The target was a lipocalin/cytosolic fatty-acid binding domain-containing protein from Pteriomorphia.

Target sequence: MALEEIKEKFVGVWKLDRSENFQEFLQEVGVGLPLRKMASLAKPEMTISIENDNKIKIVMKTGFFTQEDCFHLNEEFLKEMQGTLMKAIASYEDGMIKMTNTPVDPNSKVKQQVIHRERVGDEIILTLHTGNVVCKRYMKKIG

Starting minibinder sequence: SLTPEEKKYFEEIYKLLQDEDKSISDTVDDVLEILLDINKKFGRDIEDLVEIALKVLRKAIKEEKDKKKKKRLEKILKKLEEELLKLFGQ

Structure prediction before any mutation:
């Protein structure tokens, strides 16, 4: 049921179209001014697929790096974010893929990040939460 | 390919990488600022510029014979990659 709905609504190749509050989000996570300017110019691609073992794979790619998350729903996995080892867990609720990323080290200065992915019309809307900042990124299907 | 003017900026990047008195963080910031300057002045896509800079840095590491200098270049590459992951590792 969840995987069937994710296959129908989220699987594909998506390109960043526009963002809201992305500069504020990056400042909140501690990204400096040169990198914040650079981020505003980049247009990453997001590929969502379902693997043979029913894992969901989300690949975020630019011309110079690739970040890949591969996971089962409701099952904790490890990934590196912002140079920090994070524990992540995702669920499918309210028509959204909801992921929470938390530093493994409780003394880390990296904040918890919550990402919701929702299909709305022809777009996937990413809603990013960290601290008191909410950022939206709008992804359009390209394949 | 890069224009002759753009190549002068990458020559400046190469000189920054060789400045052993500069901190790793300051070196990374200065490299990123030069890439932003190229983008602003010539309109070249910022993602392409970052890719070129990473290729230049990886080549410099591969060709460097001095172990101390090579370790420094490797630290610069690691730091640059970590900073870039903050932006795009959603």
């Amino acid at each position: 049921m969840a995987l069937e709905e994710i296959k129908e609504k989220f699987v594909g190749v998506w390109k960043l179209d526009r963002s809201e509050n992305f500069q504020e989000f990056l400042q909140e996570v501690g990204v400096g001014l040169p990198l914040r300017k650079m981020a505003s110019l980049a247009k990453p691609e997001m590929t969502i697929s379902i693997e043979n073992d029913n894992k969901i794979k989300i690949v975020m790619k630019t011309g110079f790096f690739t970040q890949e998350d591969c996971f089962h729903l409701n099952e904790e996995f490890l990934k590196e974010m912002q140079g920090t080892l994070m524990k992540a867990i995702a669920s499918y609720e309210d028509g959204m893929i909801k992921m929470t990323n938390t530093p493994v080290d409780p003394n880390s200065k990296v904040k918890q990040q919550v990402i919701h992915r929702e299909r709305v019309g022809d777009e996937i809307i990413l809603t990013l939460h960290t601290g008191n900042v909410v950022c939206k990124r709008y992804m359009k299907k390209i394949g | 390919s890069l224009t002759p003017e753009e190549k002068k900026y990458f020559e400046e990047i190469y000189k920054l990488l060789q400045d052993e008195d500069k901190s790793i963080s300051d070196t990374v910031d200065d490299v990123l600022e030069i890439l932003l300057d190229i983008n602003k002045k010539f309109g070249r896509d910022i993602e392409d510029l970052v890719e070129i800079a990473l290729k230049v840095l990886r080549k410099a590491i591969k060709e460097e014979k001095d172990k101390k200098k090579k370790k420094r270049l490797e630290k610069i590459l690691k730091k640059l990659e970590e900073e870039l992951l903050k932006l795009f590792g959603q």

All structures and binding outcomes here were predicted by computation, and none was measured.

The first design carried L32F, in the binder's second helix, and left predicted binding essentially unchanged. The leucine had rested against target residues P34, L35 and M38. Phenylalanine kept the latter two but lost P34, and the binder's own L35 slipped away from target M38. A larger hydrophobic side chain seemed to add little here, so the starting sequence remained the current lead.

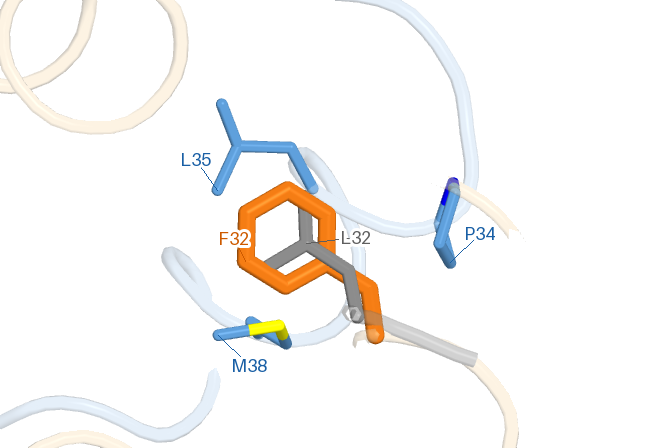
L32F beside target P34, L35 and M38, with the old side chain in gray, the new one in orange and target residues in blue. Here and below, any dashes link polar atoms that lie close in one sampled model; the description keeps to bonds found in a majority of the models.

K86H, in the fourth helix, brought a large predicted gain. Lysine had touched only target V31, whereas histidine also reached L35 and Q82. Elsewhere, binder E33 formed a salt bridge with target K37, binder L54 and E81 met target F65, and binder E83 left target L35. A compact ring with polar nitrogens may have suited this partly greasy, partly polar spot better than a flexible charged chain. This design became the current lead.

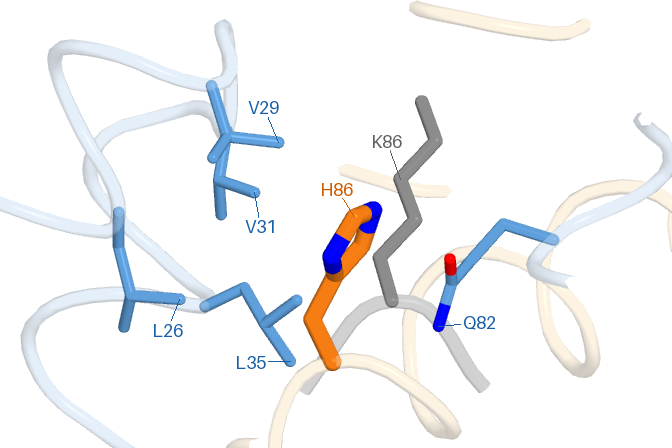
K86H with target L26, V29, V31, L35 and Q82.

A predicted gain followed from L85E, one position earlier in the same helix. Like leucine, glutamate lay against target F65 and Q82, but it also made a hydrogen bond to the backbone of Q82. That polar contact, unavailable to a leucine side chain, plausibly outweighed the loss of packing between binder F88 and target P44. The current lead now carried K86H+L85E.

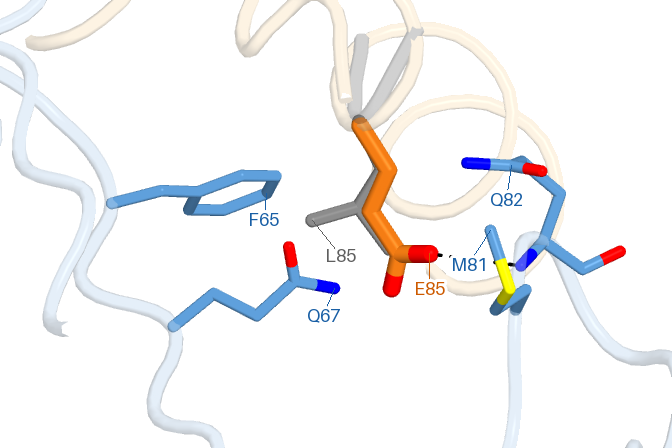
L85E alongside target F65, Q67, M81 and Q82.

Q90S, at the binder's C-terminus, made no appreciable difference to the prediction. Glutamine had touched target M60 and hydrogen-bonded to Q67 and R117, while the shorter serine kept only the M60 contact. Those bonds apparently contributed little, perhaps because a mobile chain end can bond to water just as well. The mutation was not kept.

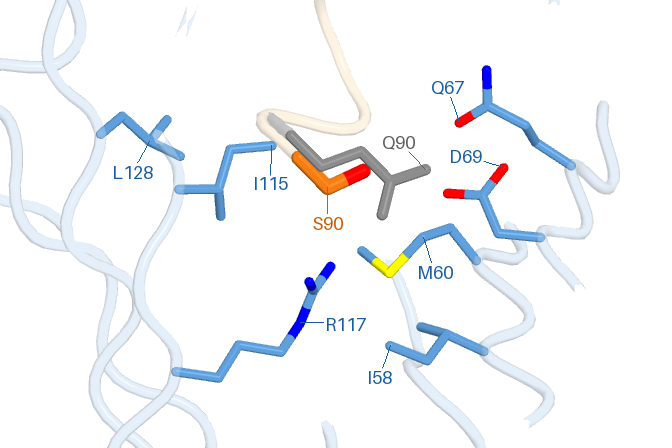
Q90S and nearby target residues, including M60, Q67 and R117.

With R58K, in the third helix, predicted binding stayed about level with the current lead. Arginine had only grazed target F65, and lysine made no lasting contact with the target. Exchanging one positive side chain for another at the fringe of the interface seemed to matter little, and R58 stayed.

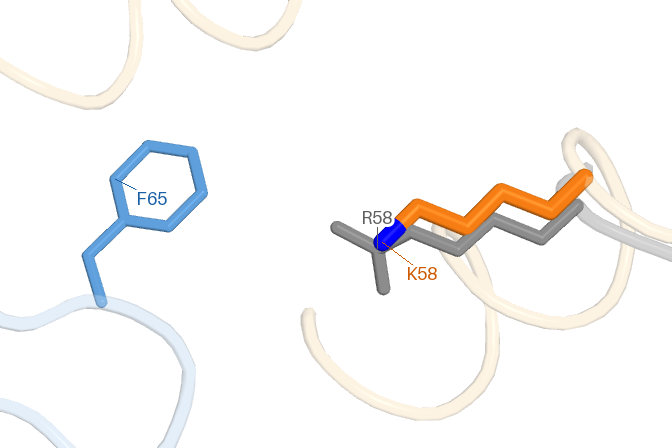
R58K near target F65.

I46M, also in the third helix, caused a large predicted loss. Both side chains sat against target M38 and L41, so the partners at this position did not explain the result. However, binder E47 lost its contact with target A42, and binder L54 parted from target F65. One possibility was that the stiff, branched isoleucine seated the helix in a way that flexible methionine could not. The current lead kept I46.

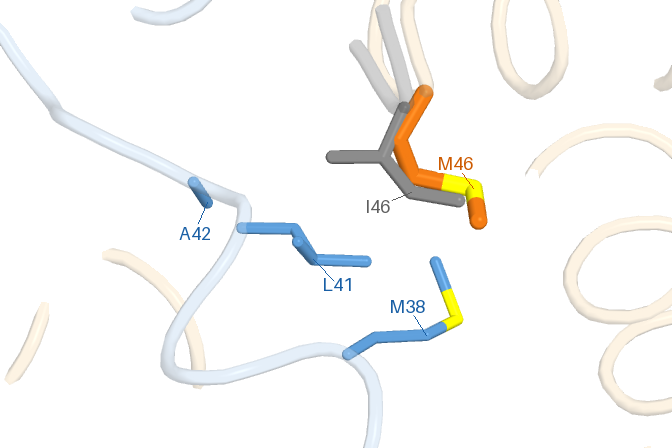
I46M with target M38, L41 and A42.

The next design combined R58K+E81Q+E85Y+F88Y and showed a large predicted loss. Binder residues 58 and 81 both lost touch with target F65. Y85 lay against target Q67, M81 and Q82, giving up glutamate's contact with F65 and its bond to the Q82 backbone. Y88 retained much of phenylalanine's packing and added hydrogen bonds to the backbone of target F65 and T66, while binder Q90 lost its bond to target Q67.

New hydrogen bonds were therefore no guarantee of improvement. R58K had been neutral alone, which cast suspicion on the other three mutations, but their effects could not be separated. None was carried forward.

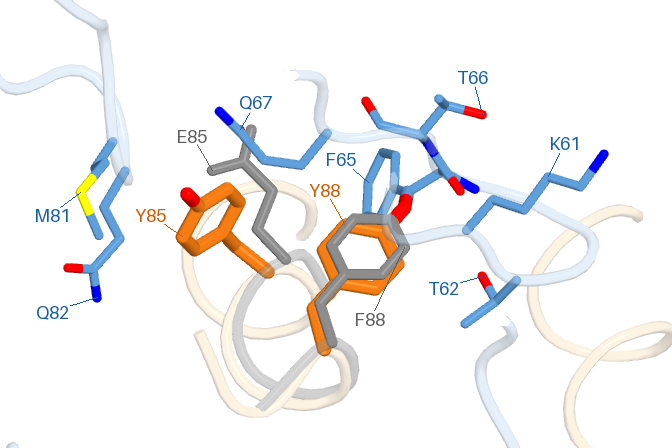
F88Y and E85Y among target residues including F65, T66, Q67, M81 and Q82.

E82N, in the fourth helix, gave neither a predicted gain nor a loss. The binder's glutamate had contacted Q82 and G83 in a target loop, and asparagine reached only Q82. Both the negative charge and the G83 contact appeared dispensable. The current lead was unchanged.

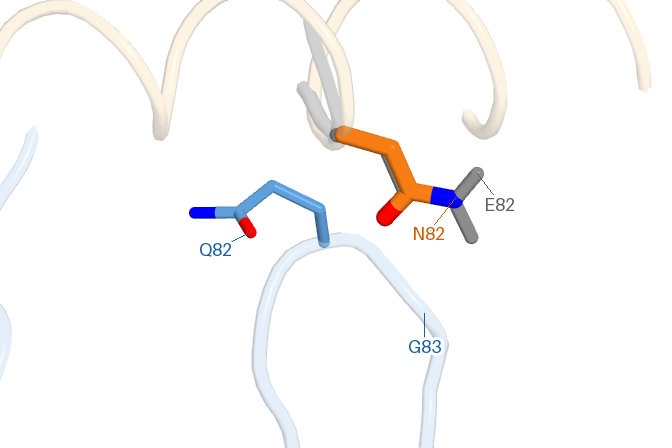
E82N next to target Q82 and G83.

L35Y+L54Q+E82S+L84K produced a large predicted loss. In the current lead, binder L54 and L84 both pressed against target F64 and F65, binder L35 brushed target M38, and binder E82 met target Q82 and G83. The mutant could not be placed reliably on the target, so its new contacts were unknown. Putting polar and charged side chains opposite two phenylalanines was a plausible cause, although no single mutation could be blamed. The design was dropped.

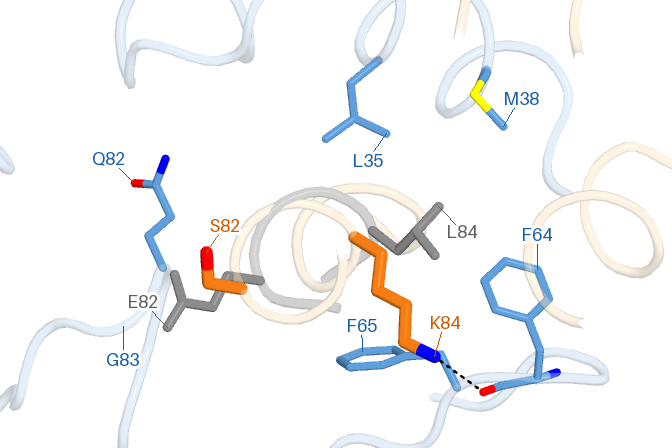
L84K and E82S with target L35, M38, F64, F65, Q82 and G83.

A large predicted loss came from L87T, in the fourth helix. Leucine had nestled among target L35, M38, A39 and A42. Threonine touched just V31 and L35, and the binder shifted on the target, bringing its F88 against target A39 and F64 and breaking the salt bridge to target K37. Being shorter and partly polar, threonine probably could not fill the hydrophobic space that leucine had occupied. L87 was retained.

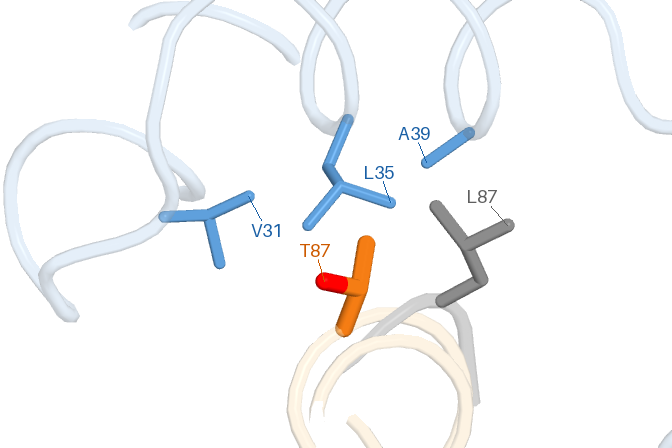
L87T with target V31, L35 and A39, the old binder overlaid on the new pose.

At the same position, L87A gave a predicted loss against the current lead, though a smaller one than threonine had. Alanine likewise contacted only target V31 and L35. The binder again moved, this time with its F88 meeting target M38 and its H86 bonding to the backbone of target V29. Together, the two designs suggested that leucine's reach helped set the binder's position, and that a hydroxyl here might carry an extra cost. Leucine stayed.

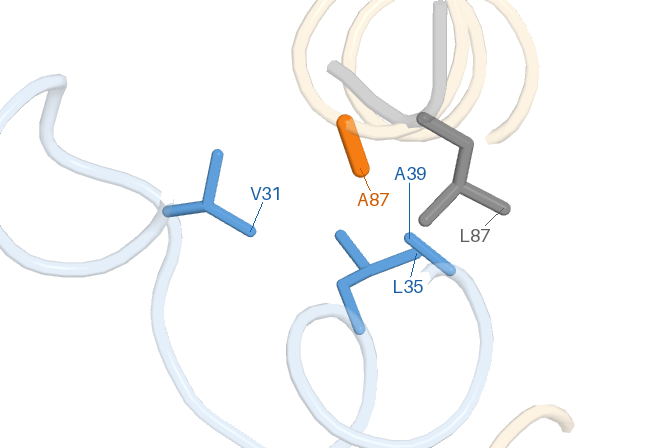
L87A near target V31, L35 and A39, with the old binder superimposed on the new pose.

L84F, a helical turn away, resulted in a large predicted loss. Leucine had lain against target F64 and F65, whereas phenylalanine kept F64, left F65 and reached toward L35 and M38. Binder L54 and E81 also came off target F65, and the salt bridge to target K37 disappeared. The bulkier ring seemed to find new partners at the expense of the surrounding fit, and it was not adopted.

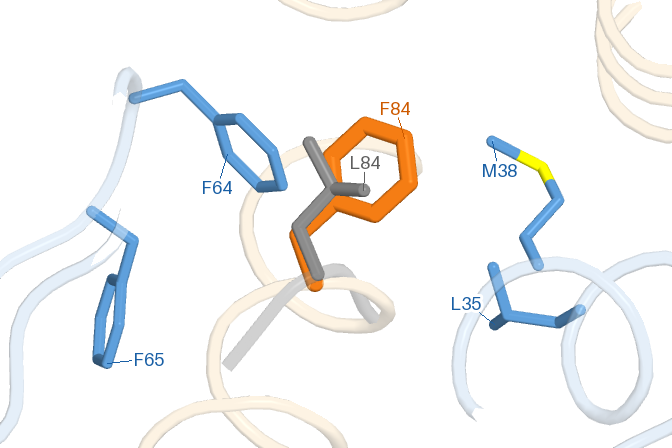
L84F among target L35, M38, F64 and F65.

For L84M, the outcome was a predicted loss, less severe than with phenylalanine. Methionine touched target M38 and F64 but, like the ring, gave up F65. Binder L87 meanwhile lost its own contact with target M38. Since both replacements were hydrophobic, the position appeared to depend on leucine's particular shape, with flexible methionine perhaps easier to accommodate than a rigid ring. The current lead kept L84.

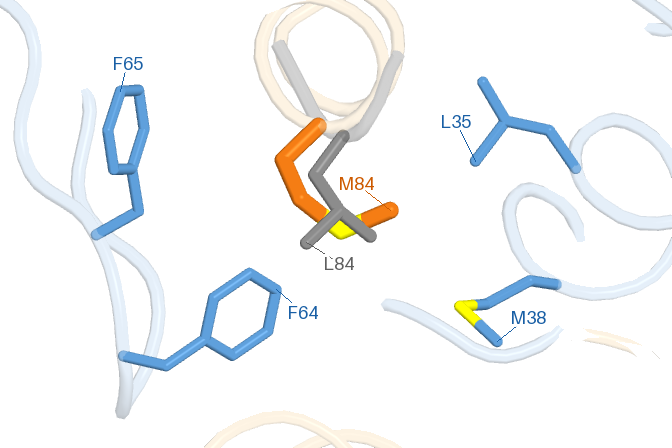
L84M among target L35, M38, F64 and F65.

F88W, at the end of the fourth helix, led to a large predicted loss. Phenylalanine had stretched across target M60, K61, T62, F65, T66 and Q67. Tryptophan picked up P44 but lost K61, T66 and Q67, although its backbone still hydrogen-bonded to target R137. The double ring was probably too large to lie the same way against these strands, and the mutation was discarded.

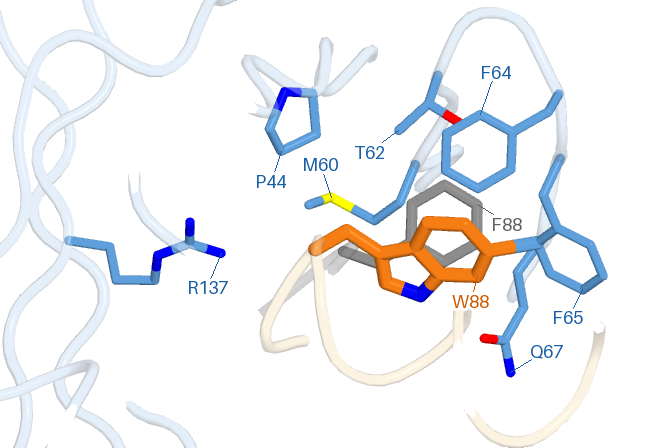
F88W with target residues including P44, M60, T62, F65 and R137.

The design bearing H86F showed a large predicted loss. Phenylalanine kept histidine's contacts with target V31 and Q82 but traded L35 for V29. Farther away, the salt bridge to target K37 broke, and binder L54 and E81 separated from target F65. Because histidine had outperformed both lysine and phenylalanine, its advantage probably came from the small size or polarity of its ring. H86 remained in the current lead.

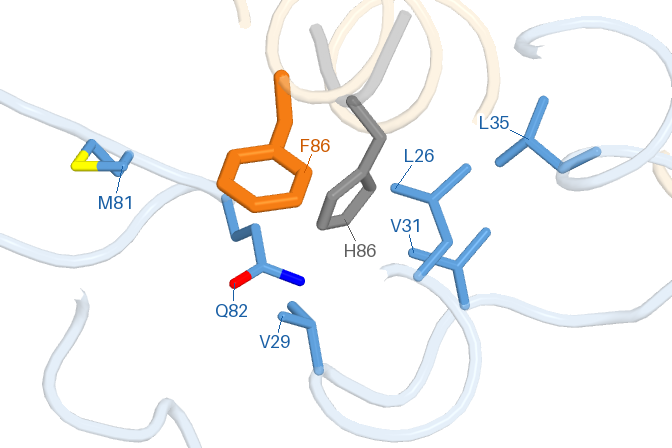
H86F surrounded by target L26, V29, V31, L35, M81 and Q82.

L32F+V50T+E51D+F88L yielded a predicted gain. Binder F32 preserved the contacts with target P34, L35 and M38. In the third helix, T50 stayed against target F64, as valine had, and D51 settled onto that ring, which glutamate had only skimmed. Binder L88 held on to target M60, K61, F65 and Q67 but gave up T62, T66 and the backbone bond to R137. Binder E85 also added a hydrogen bond to target Q82.

L32F had been neutral in the starting sequence and the other mutations were never tried alone, so the credit belonged to the set. The salt bridge to target K37 and the contact between binder L54 and target F65 both vanished here, suggesting that their absence alone had not explained the earlier losses. This design became the current lead.

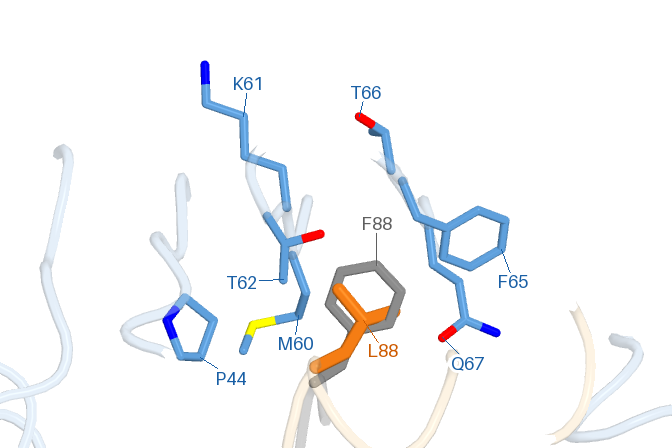
F88L with target P44, M60, K61, T62, F65, T66 and Q67.

That last design was the best overall. It carried L32F+V50T+E51D+L85E+K86H+F88L, with a confidently modelled interface and a large predicted gain over the start.

Final sequence: SLTPEEKKYFEEIYKLLQDEDKSISDTVDDVFEILLDINKKFGRDIEDLTDIALKVLRKAIKEEKDKKKKKRLEKILKKLEEELEHLLGQ

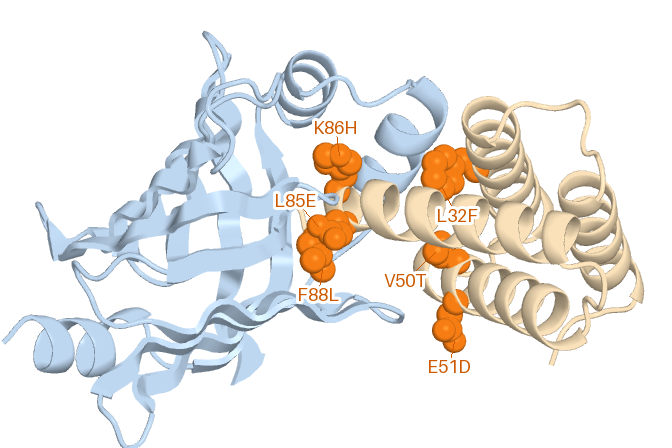
The whole final complex, with the target in pale blue, the binder in pale orange and side chains that differ from the start as orange spheres.

The predictions favored a binder whose fourth helix combined closely fitted hydrophobic side chains with well-placed polar ones. Leucine did best at binder position 84, against target F64, and at 87, among target L35, M38, A39 and A42. Between them, histidine at 86 spanned target V31, L35 and Q82, and glutamate at 85 hydrogen-bonded to Q82. Binder position 88 accepted phenylalanine or, alongside other mutations, leucine against target M60 and F65. In the third helix, isoleucine was preferred at 46, facing target M38 and L41, while leucine or phenylalanine served at 32 in the second. The single mutations at binder positions 58, 82 and 90 mattered little.

The changes to avoid, according to the predictions, were shortening 87, placing larger rings at 84, 86 or 88, and substituting methionine at 46 or 84. Polar or charged residues at 54 and 84 were also suspect, though tested only in combination. At the central positions, side-chain shape appeared to count for more than added bulk or extra hydrogen bonds.